The target is a DUF4242 domain-containing protein from an unclassified Bosea.

Target sequence, possibly a single domain of the protein: MLVRLDRATLKRMKRDARVVFPGVCHAQALEAMARGLGASSFNELRDFGRNYGAILWDSDDSEADKFLRIRGASAQPGGLANLVKGHVIDHEAVPGFDVWIRASGARAGANCVK

Starting nanobody (VHH), numbered sequentially along the chain rather than by an antibody scheme: QVQLQESGGGLVMTGGSLRLSCAVSGRTDSVNAMAWFRQAPGKEREFVSGMNFVFRTTYSADSVKDRFTISRDKTKNTVYLQMNSLKPEDTAVYYCAATVYSIKRAGLYPQFYHYWGQGTQVTVSS

The two are predicted to dock like this:
């Protein structure tokens, strides 16, 4: 499924990550989210979202679960599915990669907040 | 600083098999994922099969997933594409591509890839 990563969506997902991934600090909850969504770090997820506006998620929680388990924690039931709820793009309605990039409102380049 | 060289292309009959190789040289430790793309005359470059080295995952396009297998020999810094049950529709130039990104599923898109080989021709005759 295609998960939106525009700035507003990522902000909401960052806020909700602590609820979905309890028992770790907020920074670790963000890392669990990033690994679950298929990035190796939160920084990579954020930078990828700035360049491409969305990420393709395979509905596989195993990397998030592994990250949490090493730290003595586990995700809430439903895990990442609850986190991404309402942020999924129907890519069947948006043919081609370039089209869903434009539809997601993605910005390319160095649009960094100070 | 990463160079890719494809080999193993050629002419083959429908139903035949080929194995493509992609040798990786230079700063091979910076490469986190690799893929095969193909381009037929007059068509856009399309994803064929990819491998993520960080998540240890593979992905193939639906049109080839039962016939093509991507694999890696880390000791030789080489990625392979085993192509079985070849069809005339598989006729294309096949490109090897590499990226420094470790994103598990973003590898379907050419803009994800930083380094490209020069391509090897595969021709499937009826």
């Amino acid at each position: 499924m295609l998960v939106r990563l525009d700035r507003a969506t990522l902000k909401r997902m960052k806020r909700d990550a602590r609820v979905v991934f309890p028992g770790v600090c907020h920074a670790q909850a963000l890392e669990a989210m990033a690994r679950g969504l298929g990035a190796s770090s939160f920084n990579e997820l954020r930078d990828f979202g700035r360049n491409y506006g969305a990420i393709l998620w395979d509905s596989d929680d195993s990397e998030a679960d592994k990250f949490l388990r090493i730290r003595g924690a586990s995700a809430q039931p439903g895990g990442l599915a609850n986190l991404v709820k309402g942020h999924v793009i129907d890519h069947e309605a948006v043919p081609g990669f370039d089209v869903w990039i434009r539809a997601s409102g993605a910005r390319a380049g160095a649009n960094c907040v100070k | 600083q990463v160079q890719l060289q494809e080999s193993g292309g050629g002419l083959v009959m429908t139903g035949g098999s080929l194995r493509l190789s992609c040798a990786v040289s230079g700063r091979t430790d910076s490469v986190n994922a690799m893929a095969w793309f193909r381009q037929a005359p007059g068509k856009e470059r399309e994803f064929v099969s990819g491998m993520n080295f960080v998540f240890r995952t593979t992905y193939s396009a639906d049109s080839v997933k039962d016939r093509f297998t991507i694999s890696r020999d880390k000791t030789k810094n080489t990625v392979y594409l085993q192509m079985n049950s070849l069809k005339p529709e598989d006729t294309a130039v096949y490109y090897c591509a590499a990226t420094v990104y470790s994103i598990k599923r973003a590898g379907l898109y050419p803009q994800f890839y930083h380094y490209w080989g020069q391509g090897t021709q595969v021709t499937v005759s009826s």

All structures and outcomes here are predictions from assessing computer-modelled interfaces, not measurements.

## Trial 1: Tyr59Glu and Tyr101Asn

The nanobody receives two swaps, Tyr59Glu in CDR2 and Tyr101Asn in CDR3, and predicted affinity decreases sharply. In the starting design, Tyr59 has no consistent contact with the target, while Tyr101 rests against the target's Tyr52. The variant cannot be placed reliably on the target, so there are no new contacts to inspect. Losing the aromatic contact is a plausible cause, but this trial cannot separate the two swaps. Both are discarded.

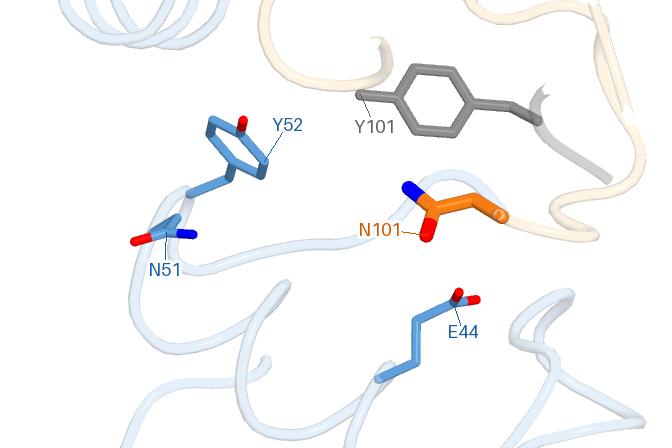
Tyr101Asn near the target's Glu44, Asn51 and Tyr52, with the old side chain in gray, the new one in orange and target residues in blue. The close-ups each come from a single predicted structure, whose polar contacts are dashed; only those that persist from model to model count as bonds in the text.

## Trial 2: Gln111Ala

With Gln111Ala in CDR3, the design ranks higher than the starting nanobody. Gln111 lies against the target's Phe97 and hydrogen-bonds through its backbone to the target's Tyr52. Alanine gives up the Phe97 contact but retains the bond, which needs no particular side chain. The nanobody also settles into a different position, and its Tyr101 gains contact with the target's Glu44. The smaller residue may let the loop seat more comfortably. This variant becomes the best design so far.

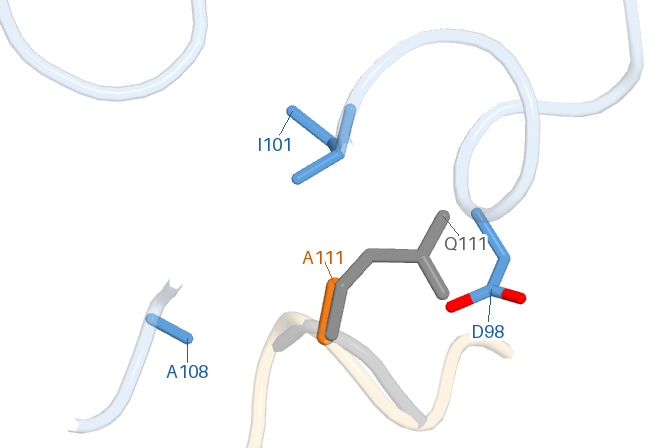
Gln111Ala near the target's Asp98, Ile101 and Ala108, with the old binder laid onto the new pose.

## Trial 3: Ala106Thr and Phe112Leu

Together, the CDR3 swaps Ala106Thr and Phe112Leu are predicted to impair binding. Ala106 grazes the target's Phe48 and Phe97, whereas threonine makes no lasting contact. Leu112 preserves the contact that Phe112 has with Phe48 and also reaches the target's Tyr52.

Nearby interactions rearrange. The nanobody's Tyr101 gains a hydrogen bond to Tyr52 but loses its bond to the target's Asn51 and its contact with Glu44. Ala111 loses its backbone bond to Tyr52, and the nanobody's Leu108 meets the target's Leu56. The losses seem to outweigh the gains, though neither swap can be blamed alone, and neither is kept.

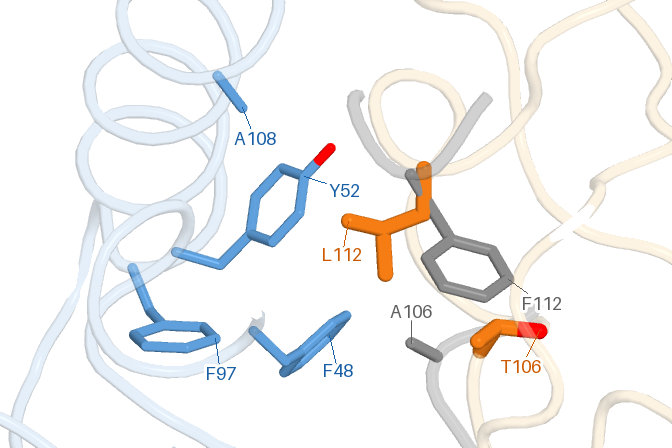
Phe112Leu and Ala106Thr with the target's Phe48, Tyr52, Phe97 and Ala108.

## Trial 4: Arg105Asn and His114Gln

Arg105Asn and His114Gln are introduced in CDR3, and the modelled interaction gets stronger. Arg105 lies along a target strand, against Leu56 and Asp58. Asparagine maintains these contacts and adds a hydrogen bond to the backbone of Leu56, a role that suits a short amide. At position 114, histidine touches the target's Cys112, while glutamine instead hydrogen-bonds to the target's Tyr52. The nanobody's Tyr101 gives up its contact with Glu44.

Either new bond could account for the gain, so the credit belongs to the pair. Both swaps join Ala111 in the best design so far.

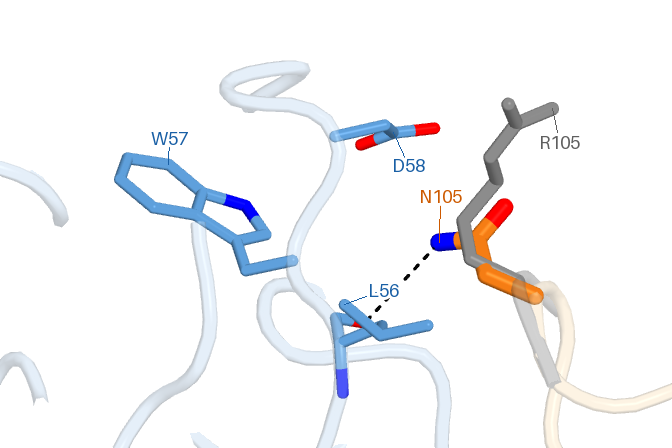
Arg105Asn beside the target's Leu56, Trp57 and Asp58.

## Trial 5: Tyr109Thr

The CDR3 swap Tyr109Thr is predicted to be deleterious. The tyrosine spans the target's Leu56, Phe97 and Asp98, but threonine touches only Asp98. The nanobody's Ala111 also loses contact with the target's Ile101. Threonine appears too short to cover the hydrophobic surface that the ring reaches, and Tyr109 stays.

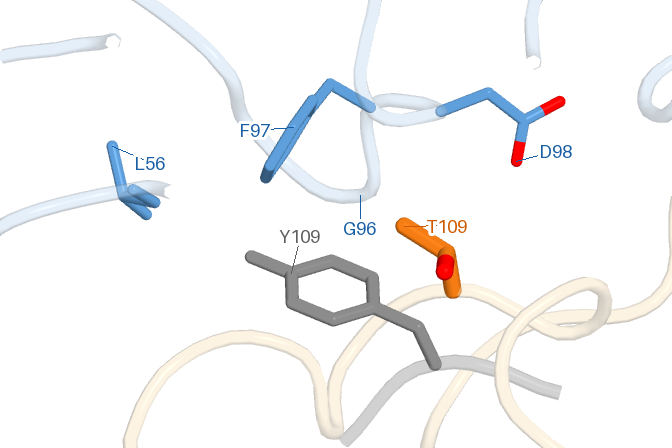
Tyr109Thr among the target's Leu56, Gly96, Phe97 and Asp98.

## Trial 6: Tyr101Asn

Tyr101Asn, now made alone, ranks far lower than the best design so far. In that design, the nanobody's Tyr101 sits against the target's Phe48 and Tyr52 and hydrogen-bonds to Asp47 and Asn51, all in a helical region. With asparagine, no dependable model of the complex emerges. An amide can form hydrogen bonds, but it lacks the ring and probably the reach needed here. The swap is rejected, and its effect suggests that it could have been enough to cause the drop in trial 1.

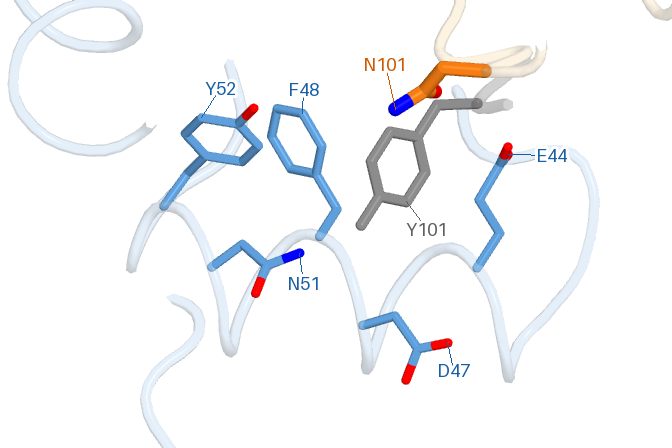
Tyr101Asn facing the target's Glu44, Asp47, Phe48, Asn51 and Tyr52.

## Trial 7: Tyr101Val

When the same position receives Tyr101Val, predicted affinity falls steeply. Again the binding arrangement is too uncertain to interpret. Valine is hydrophobic, but it is short and has no polar group to offer the target's Asp47 or Asn51. Since neither a small polar nor a small nonpolar residue substitutes, the site probably depends on tyrosine's length and ring, perhaps together with its hydroxyl. Tyr101 is retained.

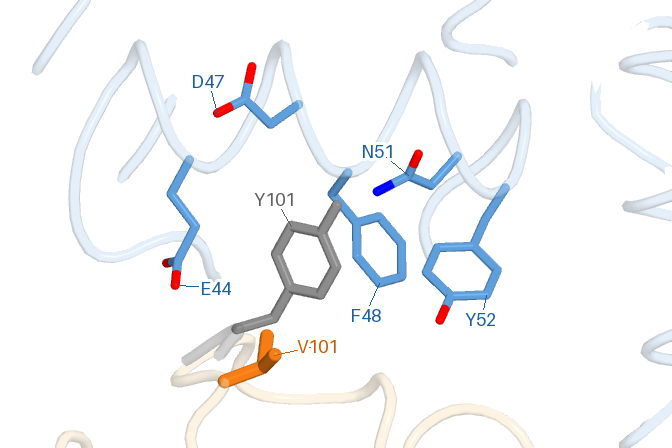
Tyr101Val alongside the target's Glu44, Asp47, Phe48, Asn51 and Tyr52.

## Trial 8: Ser102Glu

Ser102Glu, at the next CDR3 position, is predicted to be strongly deleterious. The serine hydrogen-bonds to the target's Ser40 and Glu44, and its backbone also bonds to Glu44. The variant yields no trustworthy placement. Glutamate would bring a longer side chain into this close polar network and put a negative charge beside Glu44, so both crowding and repulsion are possible explanations. The swap is dropped.

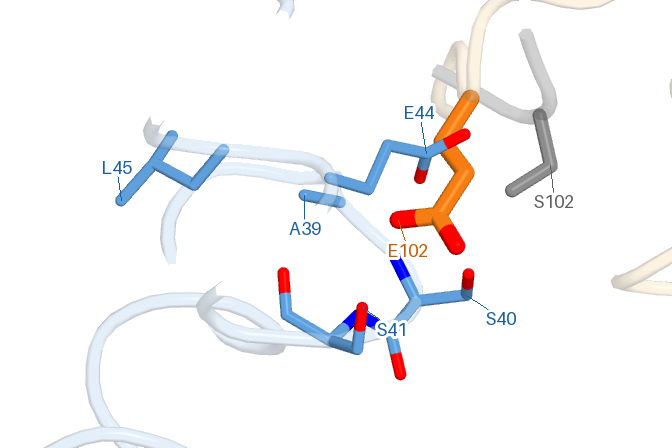
Ser102Glu near the target's Ala39, Ser40, Ser41, Glu44 and Leu45, with the variant laid onto the earlier design's pose.

## Trial 9: Tyr109Gln

The modelled interaction gets weaker with Tyr109Gln. Tyrosine's contacts with the target's Leu56, Phe97 and Asp98 give way to a contact between glutamine and the target's Trp100. The nanobody moves on the surface, and its Ala111 parts from the target's Ile101. Glutamine is longer than threonine, yet it too is a poor substitute, which suggests that the broad aromatic face matters more than length alone. The best design so far is unchanged.

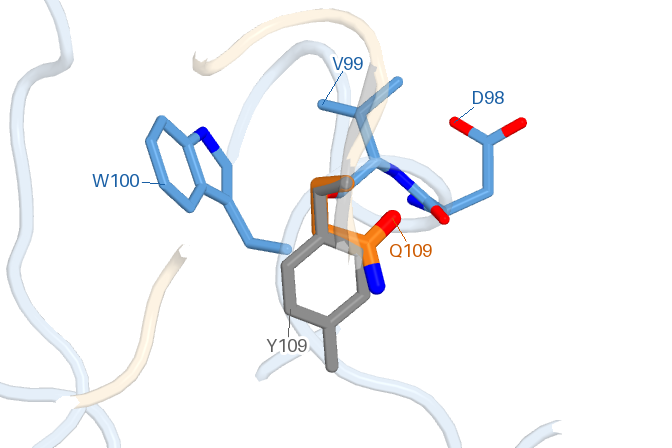
Tyr109Gln by the target's Asp98, Val99 and Trp100, with the old binder laid onto the new pose.

## Trial 10: Ser102Lys

Ser102Lys is predicted to impair binding severely. Lysine might seem a natural partner for the target's Glu44, but serine's hydrogen bonds to Ser40 and Glu44 are traded for a complex that cannot be modelled with confidence. Long side chains of both charges now give the same result, so charge repulsion cannot be the whole explanation. More likely, the position needs a small residue that bonds at short range and lets the backbone approach Glu44. Ser102 remains.

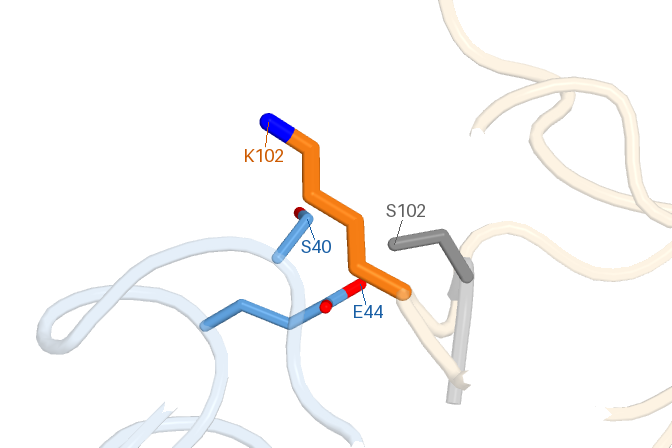
Ser102Lys next to the target's Ser40 and Glu44, with the variant laid onto the earlier design's pose.

## Trial 11: Asn105Gly

With Asn105Gly, the design ranks lower. Asparagine contacts the target's Leu56 and Asp58 and bonds to the Leu56 backbone, whereas glycine only brushes Leu56. Elsewhere, the nanobody's Lys104 loses its salt bridge to Asp58, Ala111 leaves the target's Ile101, and Gln114 loses its bond to Tyr52. Glycine removes the side chain and adds backbone flexibility, which may loosen the rest of CDR3. Asn105 is kept.

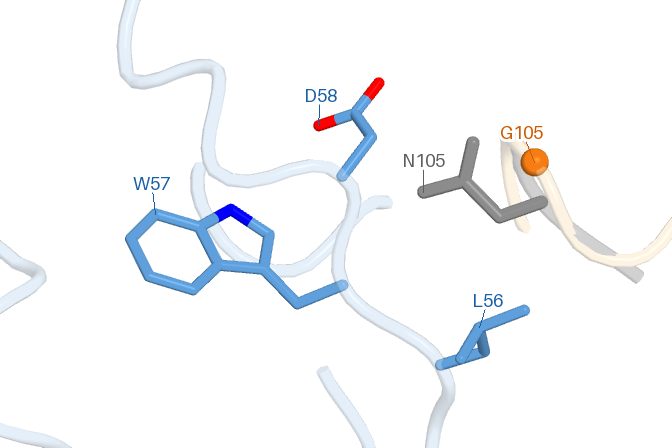
Asn105Gly along the target's Leu56, Trp57 and Asp58.

## Trial 12: Phe55Trp

In CDR2, Phe55Trp increases predicted affinity. The phenylalanine lies over the target's Gly38, Ala39 and Glu63, and the larger indole ring covers these while extending to Arg35. Glycine and alanine leave a low surface that plausibly suits a broad, flat ring. The nanobody's Ala106 also gains contact with the target's Trp100.

Meanwhile, the nanobody's Lys104 loses its salt bridges to Asp58 and Asp60, and Ala111 loses contact with the target's Ile101. The added packing apparently outweighs these losses, and the Trp55 variant becomes the best design so far.

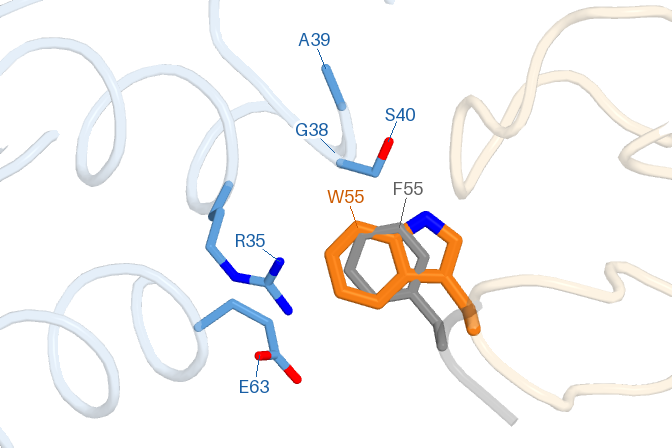
Phe55Trp over the target's Arg35, Gly38, Ala39, Ser40 and Glu63.

## Trial 13: Trp55Asn and Asn105Leu

Combining Trp55Asn with Asn105Leu makes the modelled interaction much weaker. Asn55 keeps no stable hold on the patch that tryptophan covers. Asn105, which in the best design so far hydrogen-bonds to the target's Asp58, becomes a leucine that touches Leu56, Trp57 and Asp58 but cannot make that bond. The nanobody repositions, its Tyr101 comes against the target's Asp47, and Lys104 regains its salt bridges to Asp58 and Asp60.

Loss of the CDR2 ring is a likely contributor, although the two swaps are not separated. The restored salt bridges do not compensate, and both swaps are set aside.

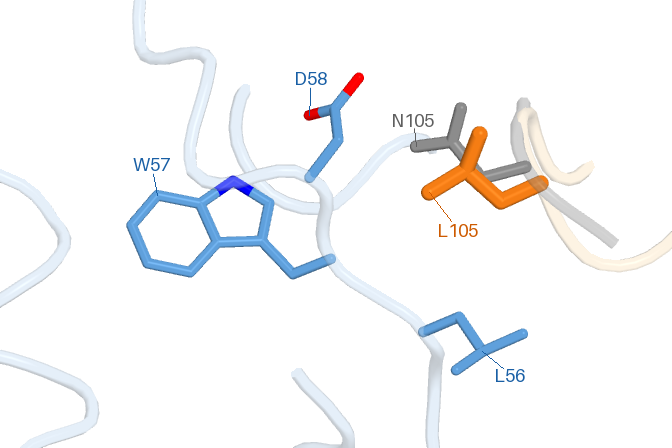
Asn105Leu against the target's Leu56, Trp57 and Asp58.

## Trial 14: Ile103Val

The CDR3 swap Ile103Val is predicted to be neutral. Isoleucine nestles among the target's Ala39, Glu44, Phe48 and Ile55, and valine reaches the same residues, although the nanobody's Trp55 loses contact with Gly38. Both side chains are branched and aliphatic, and this largely hydrophobic pocket seems to tolerate the missing carbon. With no clear gain, the design keeps Ile103.

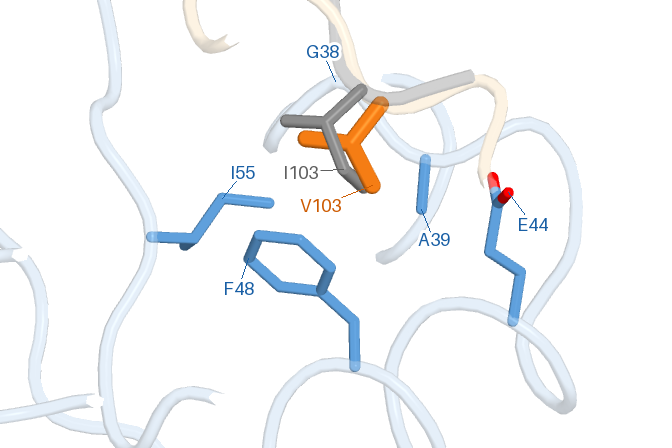
Ile103Val amid the target's Gly38, Ala39, Glu44, Phe48 and Ile55.

## Trial 15: Pro110Glu

Pro110Glu, also in CDR3, leaves predicted affinity about the same. Proline only skims the target's Arg107, and glutamate forms no persistent contact with the target, despite having a charge complementary to arginine. The nanobody's position changes with no clear cost or benefit, suggesting that this side chain contributes little. The swap is not carried forward.

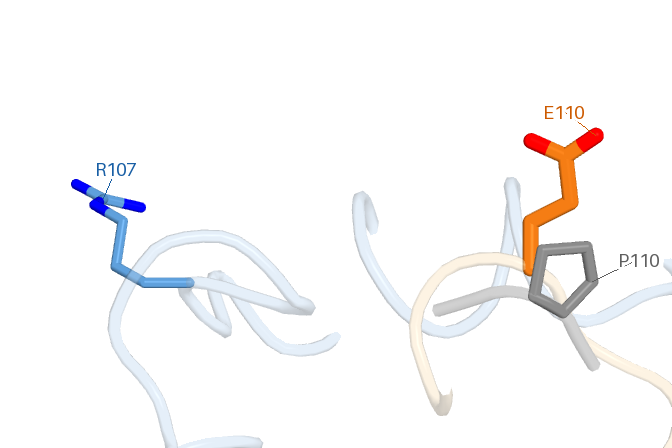
Pro110Glu near the target's Arg107.

## Trial 16: Ile103Trp

The design with Ile103Trp ranks much lower. In place of isoleucine's fit among the target's Ala39, Glu44, Phe48 and Ile55, there is no credible model of the bound state. A pocket that accepts isoleucine or valine probably has no room for a rigid double ring, in contrast to the patch under the nanobody's Trp55. The swap is discarded.

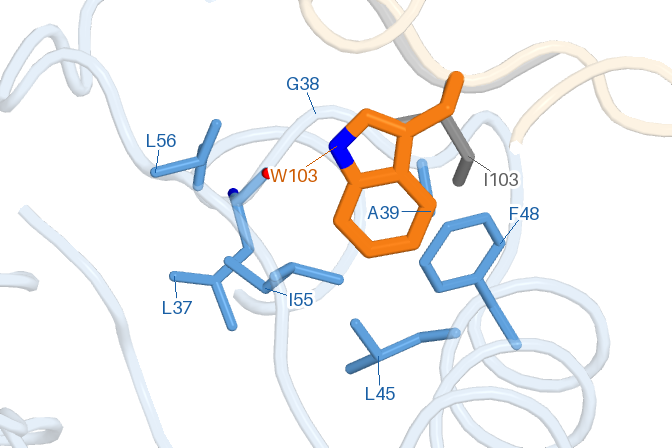
Ile103Trp with the target's Leu37, Gly38, Ala39, Leu45, Phe48, Ile55 and Leu56.

## Trial 17: Ile103Phe

Ile103Phe brings a large decrease in predicted affinity. Phenylalanine is smaller than tryptophan, but it too leaves the nanobody without a reliable placement, so no contacts can be compared with isoleucine's. The variants at this position together suggest a pocket limited by size and shape, where hydrophobicity alone is not enough. Ile103 stays.

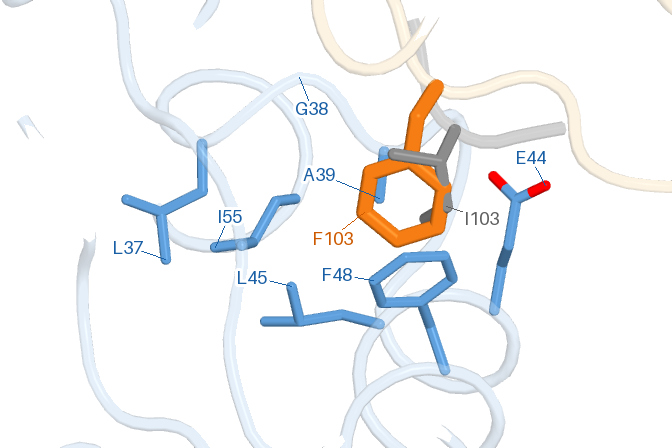
Ile103Phe with the target's Leu37, Gly38, Ala39, Glu44, Leu45, Phe48 and Ile55.

## The final design

The best design overall is the one from trial 12, carrying Phe55Trp, Arg105Asn, Gln111Ala and His114Gln. It ranks far higher than the starting nanobody, and its interface is predicted with confidence.

Final sequence: QVQLQESGGGLVMTGGSLRLSCAVSGRTDSVNAMAWFRQAPGKEREFVSGMNFVWRTTYSADSVKDRFTISRDKTKNTVYLQMNSLKPEDTAVYYCAATVYSIKNAGLYPAFYQYWGQGTQVTVSS

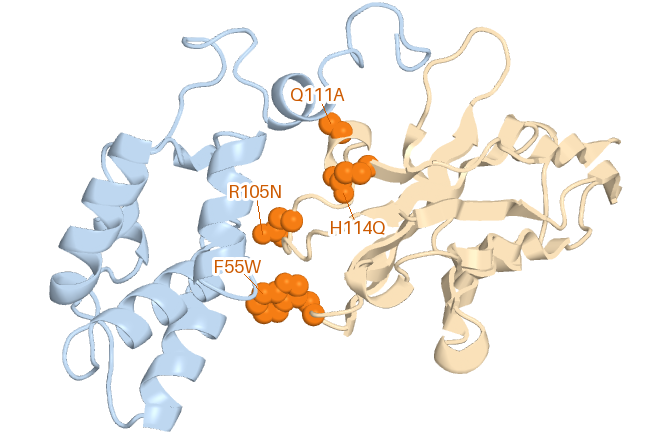
The whole final complex, with the target in pale blue, the binder in pale orange and the side chains that differ from the start as orange spheres.

## What the predictions favor

The predictions favor a binder anchored by the start of CDR3. Its position 101 needs tyrosine's reach and ring, to lie against the target's Phe48 and Tyr52 and bond to Asn51. Position 102 calls for a small polar residue, serine, bonding to the target's Ser40 and Glu44. Position 103 takes a compact branched residue, isoleucine or valine, in the pocket of Ala39, Glu44, Phe48 and Ile55. Beside it, the nanobody's Lys104 bonds backbone to backbone with the target's Gly38, while its salt bridges appear dispensable.

Around this core, the models prefer a large aromatic residue at binder position 55, over the target's Arg35, Gly38, Ala39 and Glu63. They also favor tyrosine at 109, which finally rests against the target's Leu56 and Trp100, and a small residue at 111, whose backbone bonds to Tyr52. Amides at 105 and 114, adopted as a pair, bond to the target's Asp58 and Tyr52. Ala106 and Phe112 add contact with Trp100, and Phe112 also meets Phe48, but these positions are changed only together, so their separate needs are uncertain.

The swaps to avoid, on these predictions, are smaller nonaromatic residues at binder positions 101 and 109, long charged residues at 102, aromatic rings at 103 and glycine at 105.